The target is a four helix bundle protein from Bacteria candidate phyla.

Target sequence: MTTSNPLPEKALRFSIHAVQVCQKMIKQREYVLSKQLLKSATSIGANIEEAKYAQSKRDFLSKMNIALKEASETQYWIKVIRASGYGSDEVWNPLATEAHELTALLVAITKTLKRKLQLENDDHC

Starting nanobody (VHH), numbered sequentially along the chain: QVQLVESGGGSVQAGGSLRLSCVASGDTDSIDAMGWFRQAPGKEREGVAALIVIAGATYYADSVKGRFTVSLDNAKNTVYLQMNSLKPEDTALYYCAASSRWFRELLLAGNYNYWGQGTQVTVSA

All structures and outcomes here are computed rather than measured, and real binding may differ.

## Mutant 1: I54Y+A55W

In the binder's CDR2, I54 rests against target I109, T112 and L113, while A55 touches target F60 and forms a backbone-to-backbone hydrogen bond with target L7. The double mutation is predicted to be deleterious, so the starting sequence remains the working design. No reliable pose emerges. Two aromatic rings may crowd this site, though their effects are not separated.

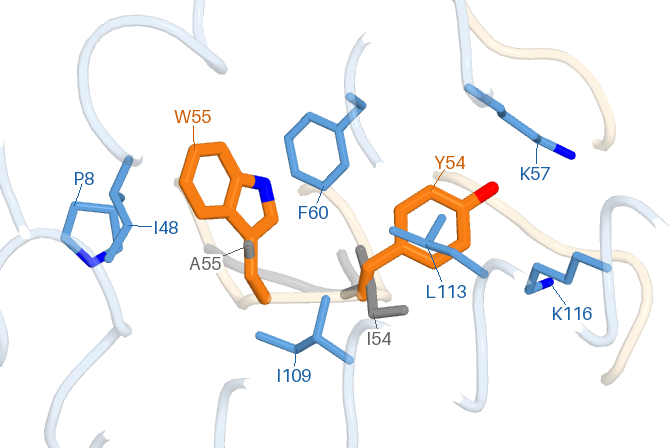
I54Y+A55W with target P8, I48, K57, F60, I109, L113 and K116; old side chains are gray, new ones orange and target residues blue. Dashes in these pictures mark polar contacts in a single prediction; the text follows the consensus of the predictions, so the two can differ.

## Mutant 2: D29S

D29 in CDR1 only grazes target K116. Serine is predicted to be neutral and is not kept. It makes the same marginal contact, suggesting that the carboxylate contributes little. Elsewhere, binder D32 now lies near the like-charged target E120.

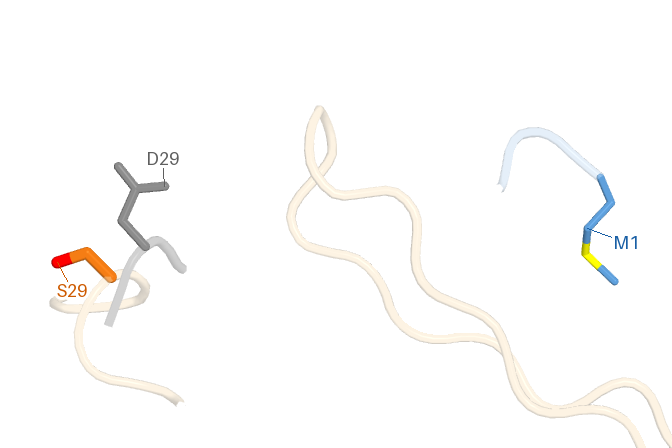
D29S with target M1.

## Mutant 3: I54F

Phenylalanine replaces the CDR2 isoleucine that meets target I109, T112 and L113. Predicted affinity falls, and I54 stays. The binder cannot be placed with confidence. Since both residues are hydrophobic, size or shape probably matters against this helix.

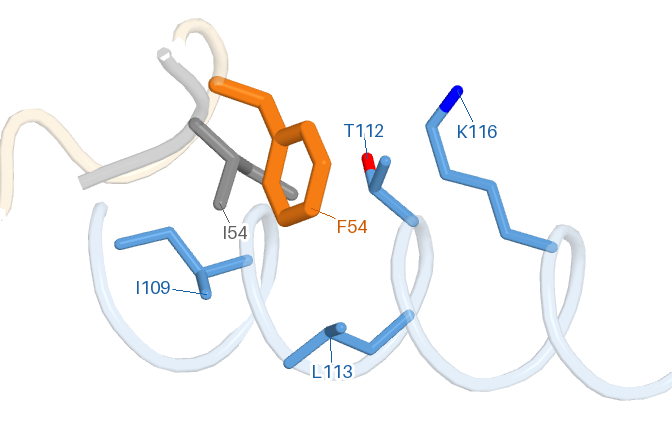
I54F with target I109, T112, L113 and K116.

## Mutant 4: I54S

The same isoleucine, facing target I109, T112 and L113, becomes a small polar residue. This mutant scores below the working design and is dropped. Its pose is uncertain, but serine plausibly offers too little nonpolar surface to cover the patch.

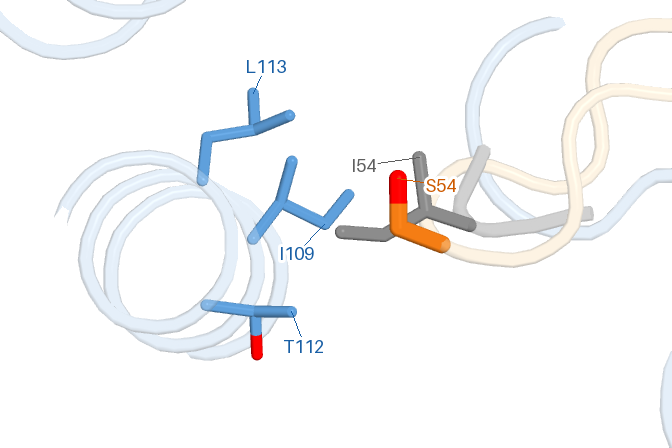
I54S with target I109, T112 and L113.

## Mutant 5: D32S

D32 in CDR1 forms salt bridges with target K57 and K116. Serine is predicted to be deleterious, so aspartate is retained. There is no dependable pose to inspect, although loss of the negative charge between the lysines is a likely cause.

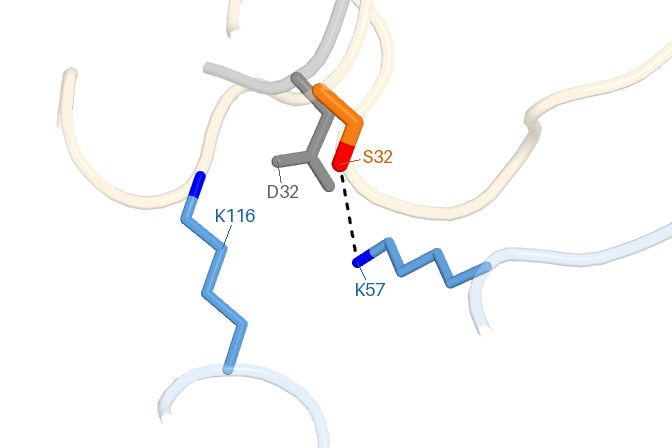
D32S with target K57 and K116.

## Mutant 6: D32Y

Tyrosine now replaces the aspartate that pairs with target K57 and K116. Predicted affinity falls and the mutation is discarded. The binding geometry is again unresolved. Neither a small nor a large hydroxyl-bearing residue substitutes for aspartate, which points to a need for charge.

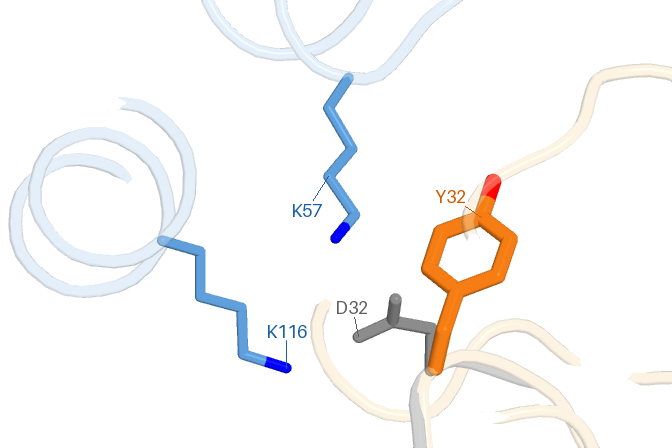
D32Y, laid onto the earlier design's pose, with target K57 and K116.

## Mutant 7: I31L+A55P

I31 in CDR1 brushes target K116, and A55 in CDR2 contacts target F60 and hydrogen-bonds to the target L7 backbone. The pair scores below the working design and is not kept. No trustworthy pose results. Proline lacks an amide hydrogen and restricts the backbone, so it could disrupt the pairing with L7, but I31L may also contribute.

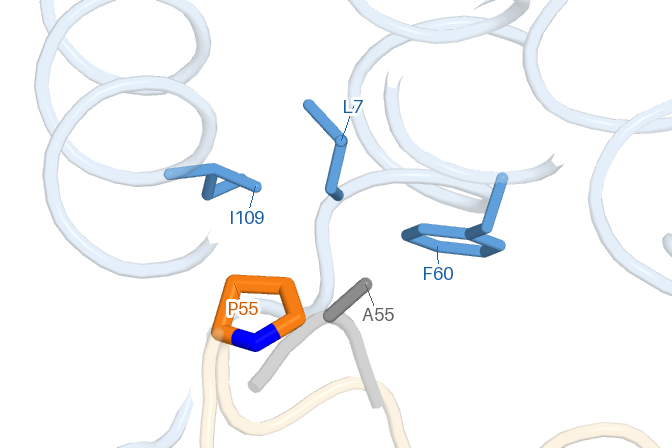
A55P with target L7, F60 and I109.

## Mutant 8: R104Y

R104 in CDR3 lies against target Q55. With tyrosine, predicted affinity rises, and R104Y enters the working design. The ring also rests on Q55, while binder D32 sits near target E120. With the partner of position 104 unchanged, the contacts do not explain the gain.

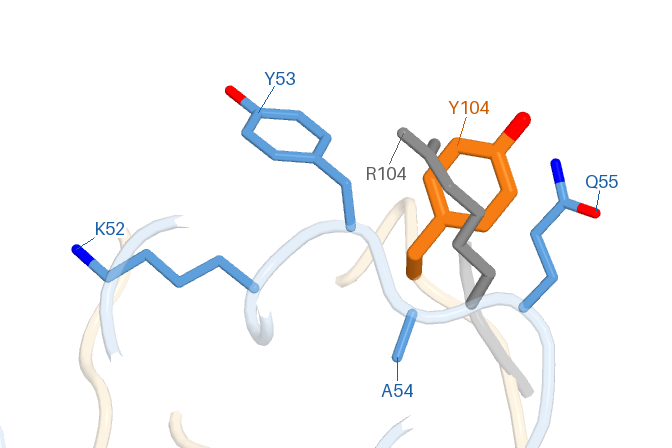
R104Y with target K52, Y53, A54 and Q55.

## Mutant 9: W102M+Y104K

In CDR3, W102 covers target S56, K57 and F60, and Y104 meets target Q55. Together the mutations are predicted to be neutral, and neither is adopted. M102 keeps K57 and F60 but loses S56, while K104 still touches Q55. Methionine may supply much of the nonpolar packing, although opposing effects could be cancelling.

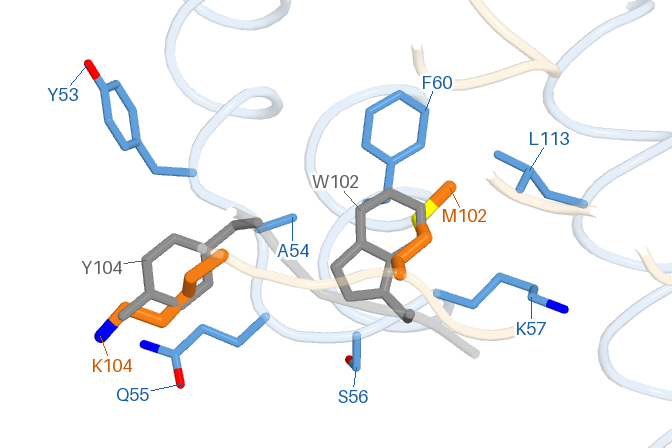
W102M+Y104K with target Y53, A54, Q55, S56, K57, F60 and L113.

## Mutant 10: A57I

A57 in CDR2 contacts target K52. Isoleucine is predicted to be beneficial and is carried forward. It keeps K52 and also reaches target P8 and F60, so the larger branched side chain probably fills nonpolar space that alanine leaves open.

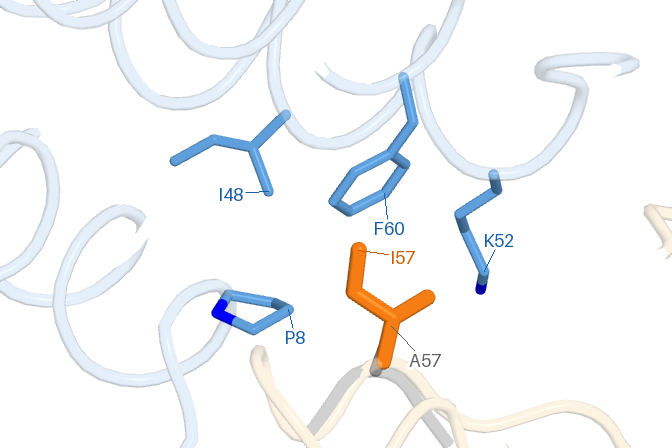
A57I with target P8, I48, K52 and F60.

## Mutant 11: R101T

R101 in CDR3 has no lasting contact with the target. The mutant scores about level with the working design, which keeps arginine. Threonine finds no partner either, consistent with a position outside the interface.

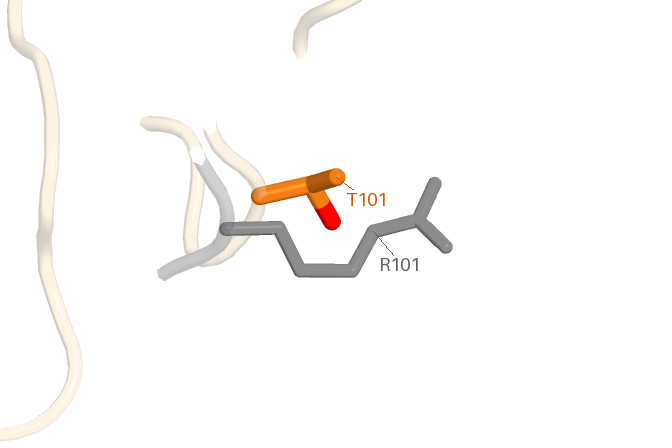
R101T, with no target residue close enough to draw.

## Mutant 12: A33S

A33 follows D32 in CDR1 but does not consistently touch the target. Predicted affinity is essentially unchanged, and alanine stays. Serine is likewise unengaged, so its hydroxyl apparently adds nothing.

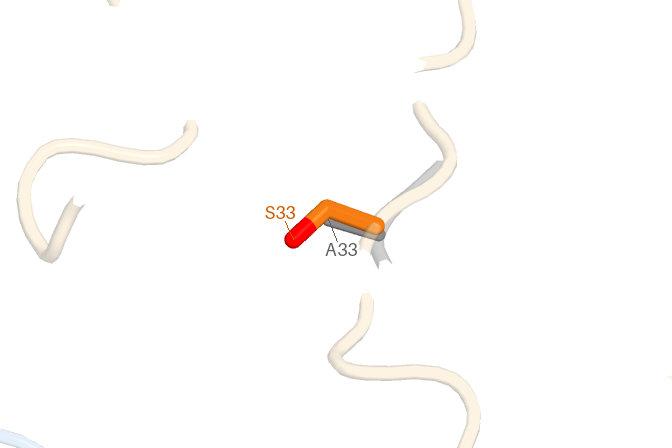
A33S, with no target residue near enough to show.

## Mutant 13: T58D+Y59M

In CDR2, T58 skims target K52, while Y59 lies along that lysine and hydrogen-bonds to its backbone. The combination is predicted to be neutral and is set aside. D58 remains peripheral. M59 loses the hydrogen bond but contacts target K52 and Y53, and binder I57 gains target I48. The extra packing may offset the lost bond.

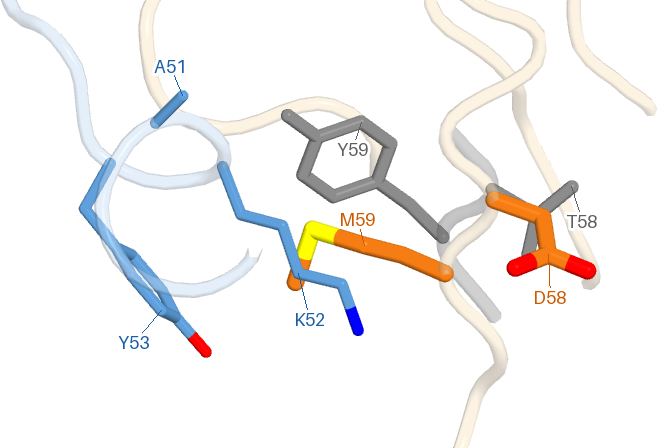
T58D+Y59M with target A51, K52 and Y53.

## Mutant 14: I52L+Y59L

Leucines replace two CDR2 residues: I52, which lightly touches target F60, and Y59, which packs against and hydrogen-bonds to target K52. Predicted affinity falls, and both are rejected. L52 sits more firmly on F60, but L59 meets K52 without the hydrogen bond, and binder I54 loses target I109. These losses may outweigh the gain, though neither mutation is isolated.

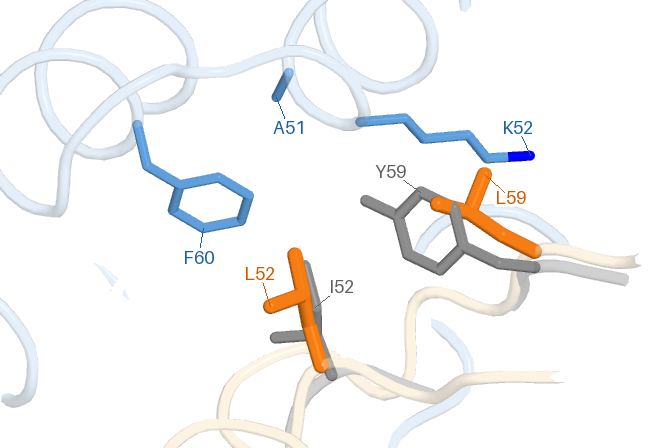
I52L+Y59L with target A51, K52 and F60.

## Mutant 15: F103I+Y104R

In CDR3, F103 has no stable target contact, and Y104, which reverts here to arginine, rests on target Q55. This mutant scores above the working design and replaces it. I103 remains unengaged, while R104 both touches and hydrogen-bonds to Q55. Because arginine scores below tyrosine when position 103 is phenylalanine, I103 may act indirectly, perhaps through loop conformation.

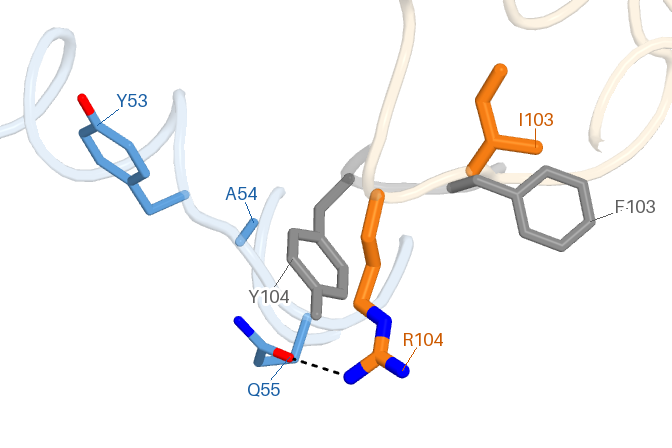
F103I+Y104R with target Y53, A54 and Q55.

## Mutant 16: I52L+W102Y

Binder I52 in CDR2 now sits against target F60, and W102 in CDR3 spans target S56, K57 and F60. The pair is predicted to be deleterious and is not retained. Both new residues preserve those contacts and Y102 adds target A54, but binder D29 loses a backbone hydrogen bond to target K116. The local contacts do not explain the decline. I52L is shared with mutant 14, making it suspect, but is not tested alone.

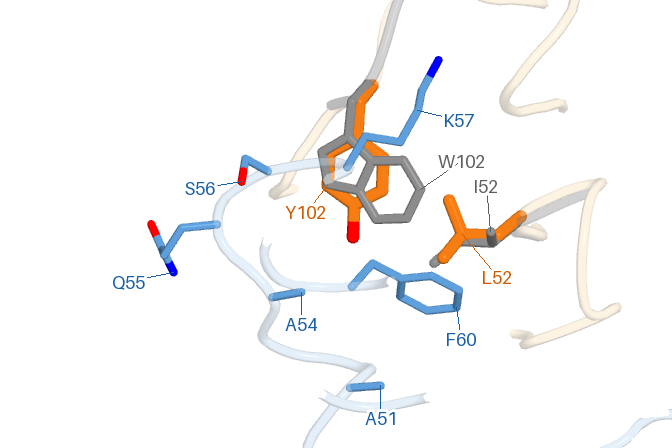
I52L+W102Y with target A51, A54, Q55, S56, K57 and F60.

## Mutant 17: R104P+L106K

In CDR3, R104 contacts and hydrogen-bonds to target Q55, whereas L106 has no persistent target partner. Predicted affinity rises, and both mutations are kept. P104 only grazes target A54 and Q55, K106 stays unengaged, and binder W102 gains packing against target A54. Proline may stiffen the loop in a shape that suits W102, although L106K could also be responsible.

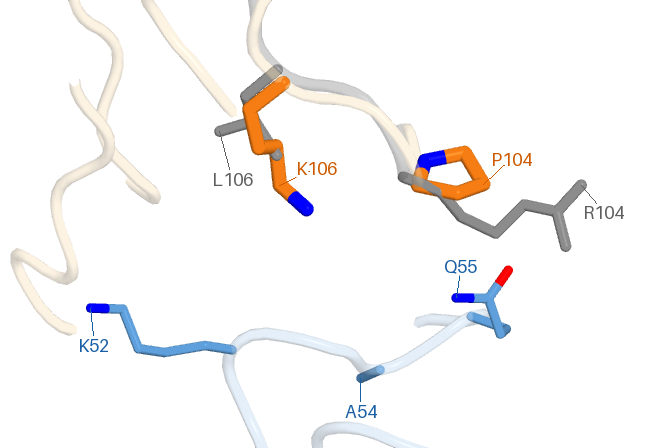
R104P+L106K with target K52, A54 and Q55.

## Final design

The best design is mutant 17, which carries A57I+F103I+R104P+L106K relative to the starting nanobody. It scores far above the start, and its interface is predicted with moderate confidence.

Final sequence: QVQLVESGGGSVQAGGSLRLSCVASGDTDSIDAMGWFRQAPGKEREGVAALIVIAGITYYADSVKGRFTVSLDNAKNTVYLQMNSLKPEDTALYYCAASSRWIPEKLLAGNYNYWGQGTQVTVSA

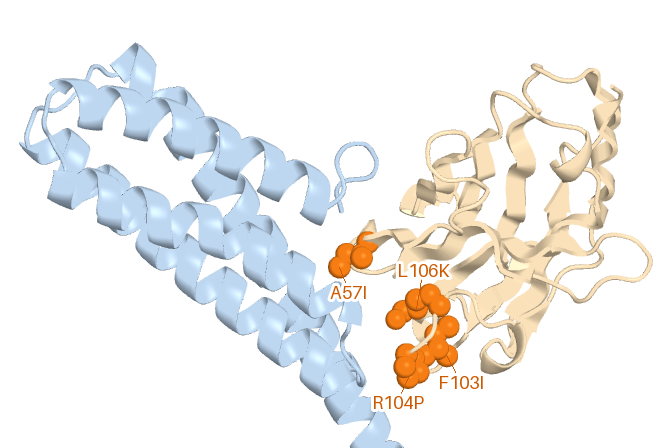
The final complex, with the target pale blue, the binder pale orange and side chains that differ from the start as orange spheres.

## What the predictions favor

The predictions favor aspartate at binder position 32, bridging target K57 and K116 despite the nearby E120. In CDR2, they favor isoleucine at 54 against target I109 and T112, and isoleucine at 57 against target P8, K52 and F60. Alanine at 55 suits the backbone pairing with target L7.

Binder I52 and W102 also meet target F60, and binder Y59 and W102 hydrogen-bond to the backbones of target K52 and A54, respectively. Large side chains with nonpolar surface appear to suit 59 and 102, as methionine is tolerated at each within a double mutant. In CDR3, the I103, P104 and K106 combination is favored despite little direct contact, so residues beside the interface also seem to matter.

The predictions argue against serine or tyrosine at 32 and against aromatic or small polar residues at 54. Tryptophan or proline at 55, leucine at 52 or 59, and tyrosine at 102 also warrant caution, although that evidence comes only from paired mutations.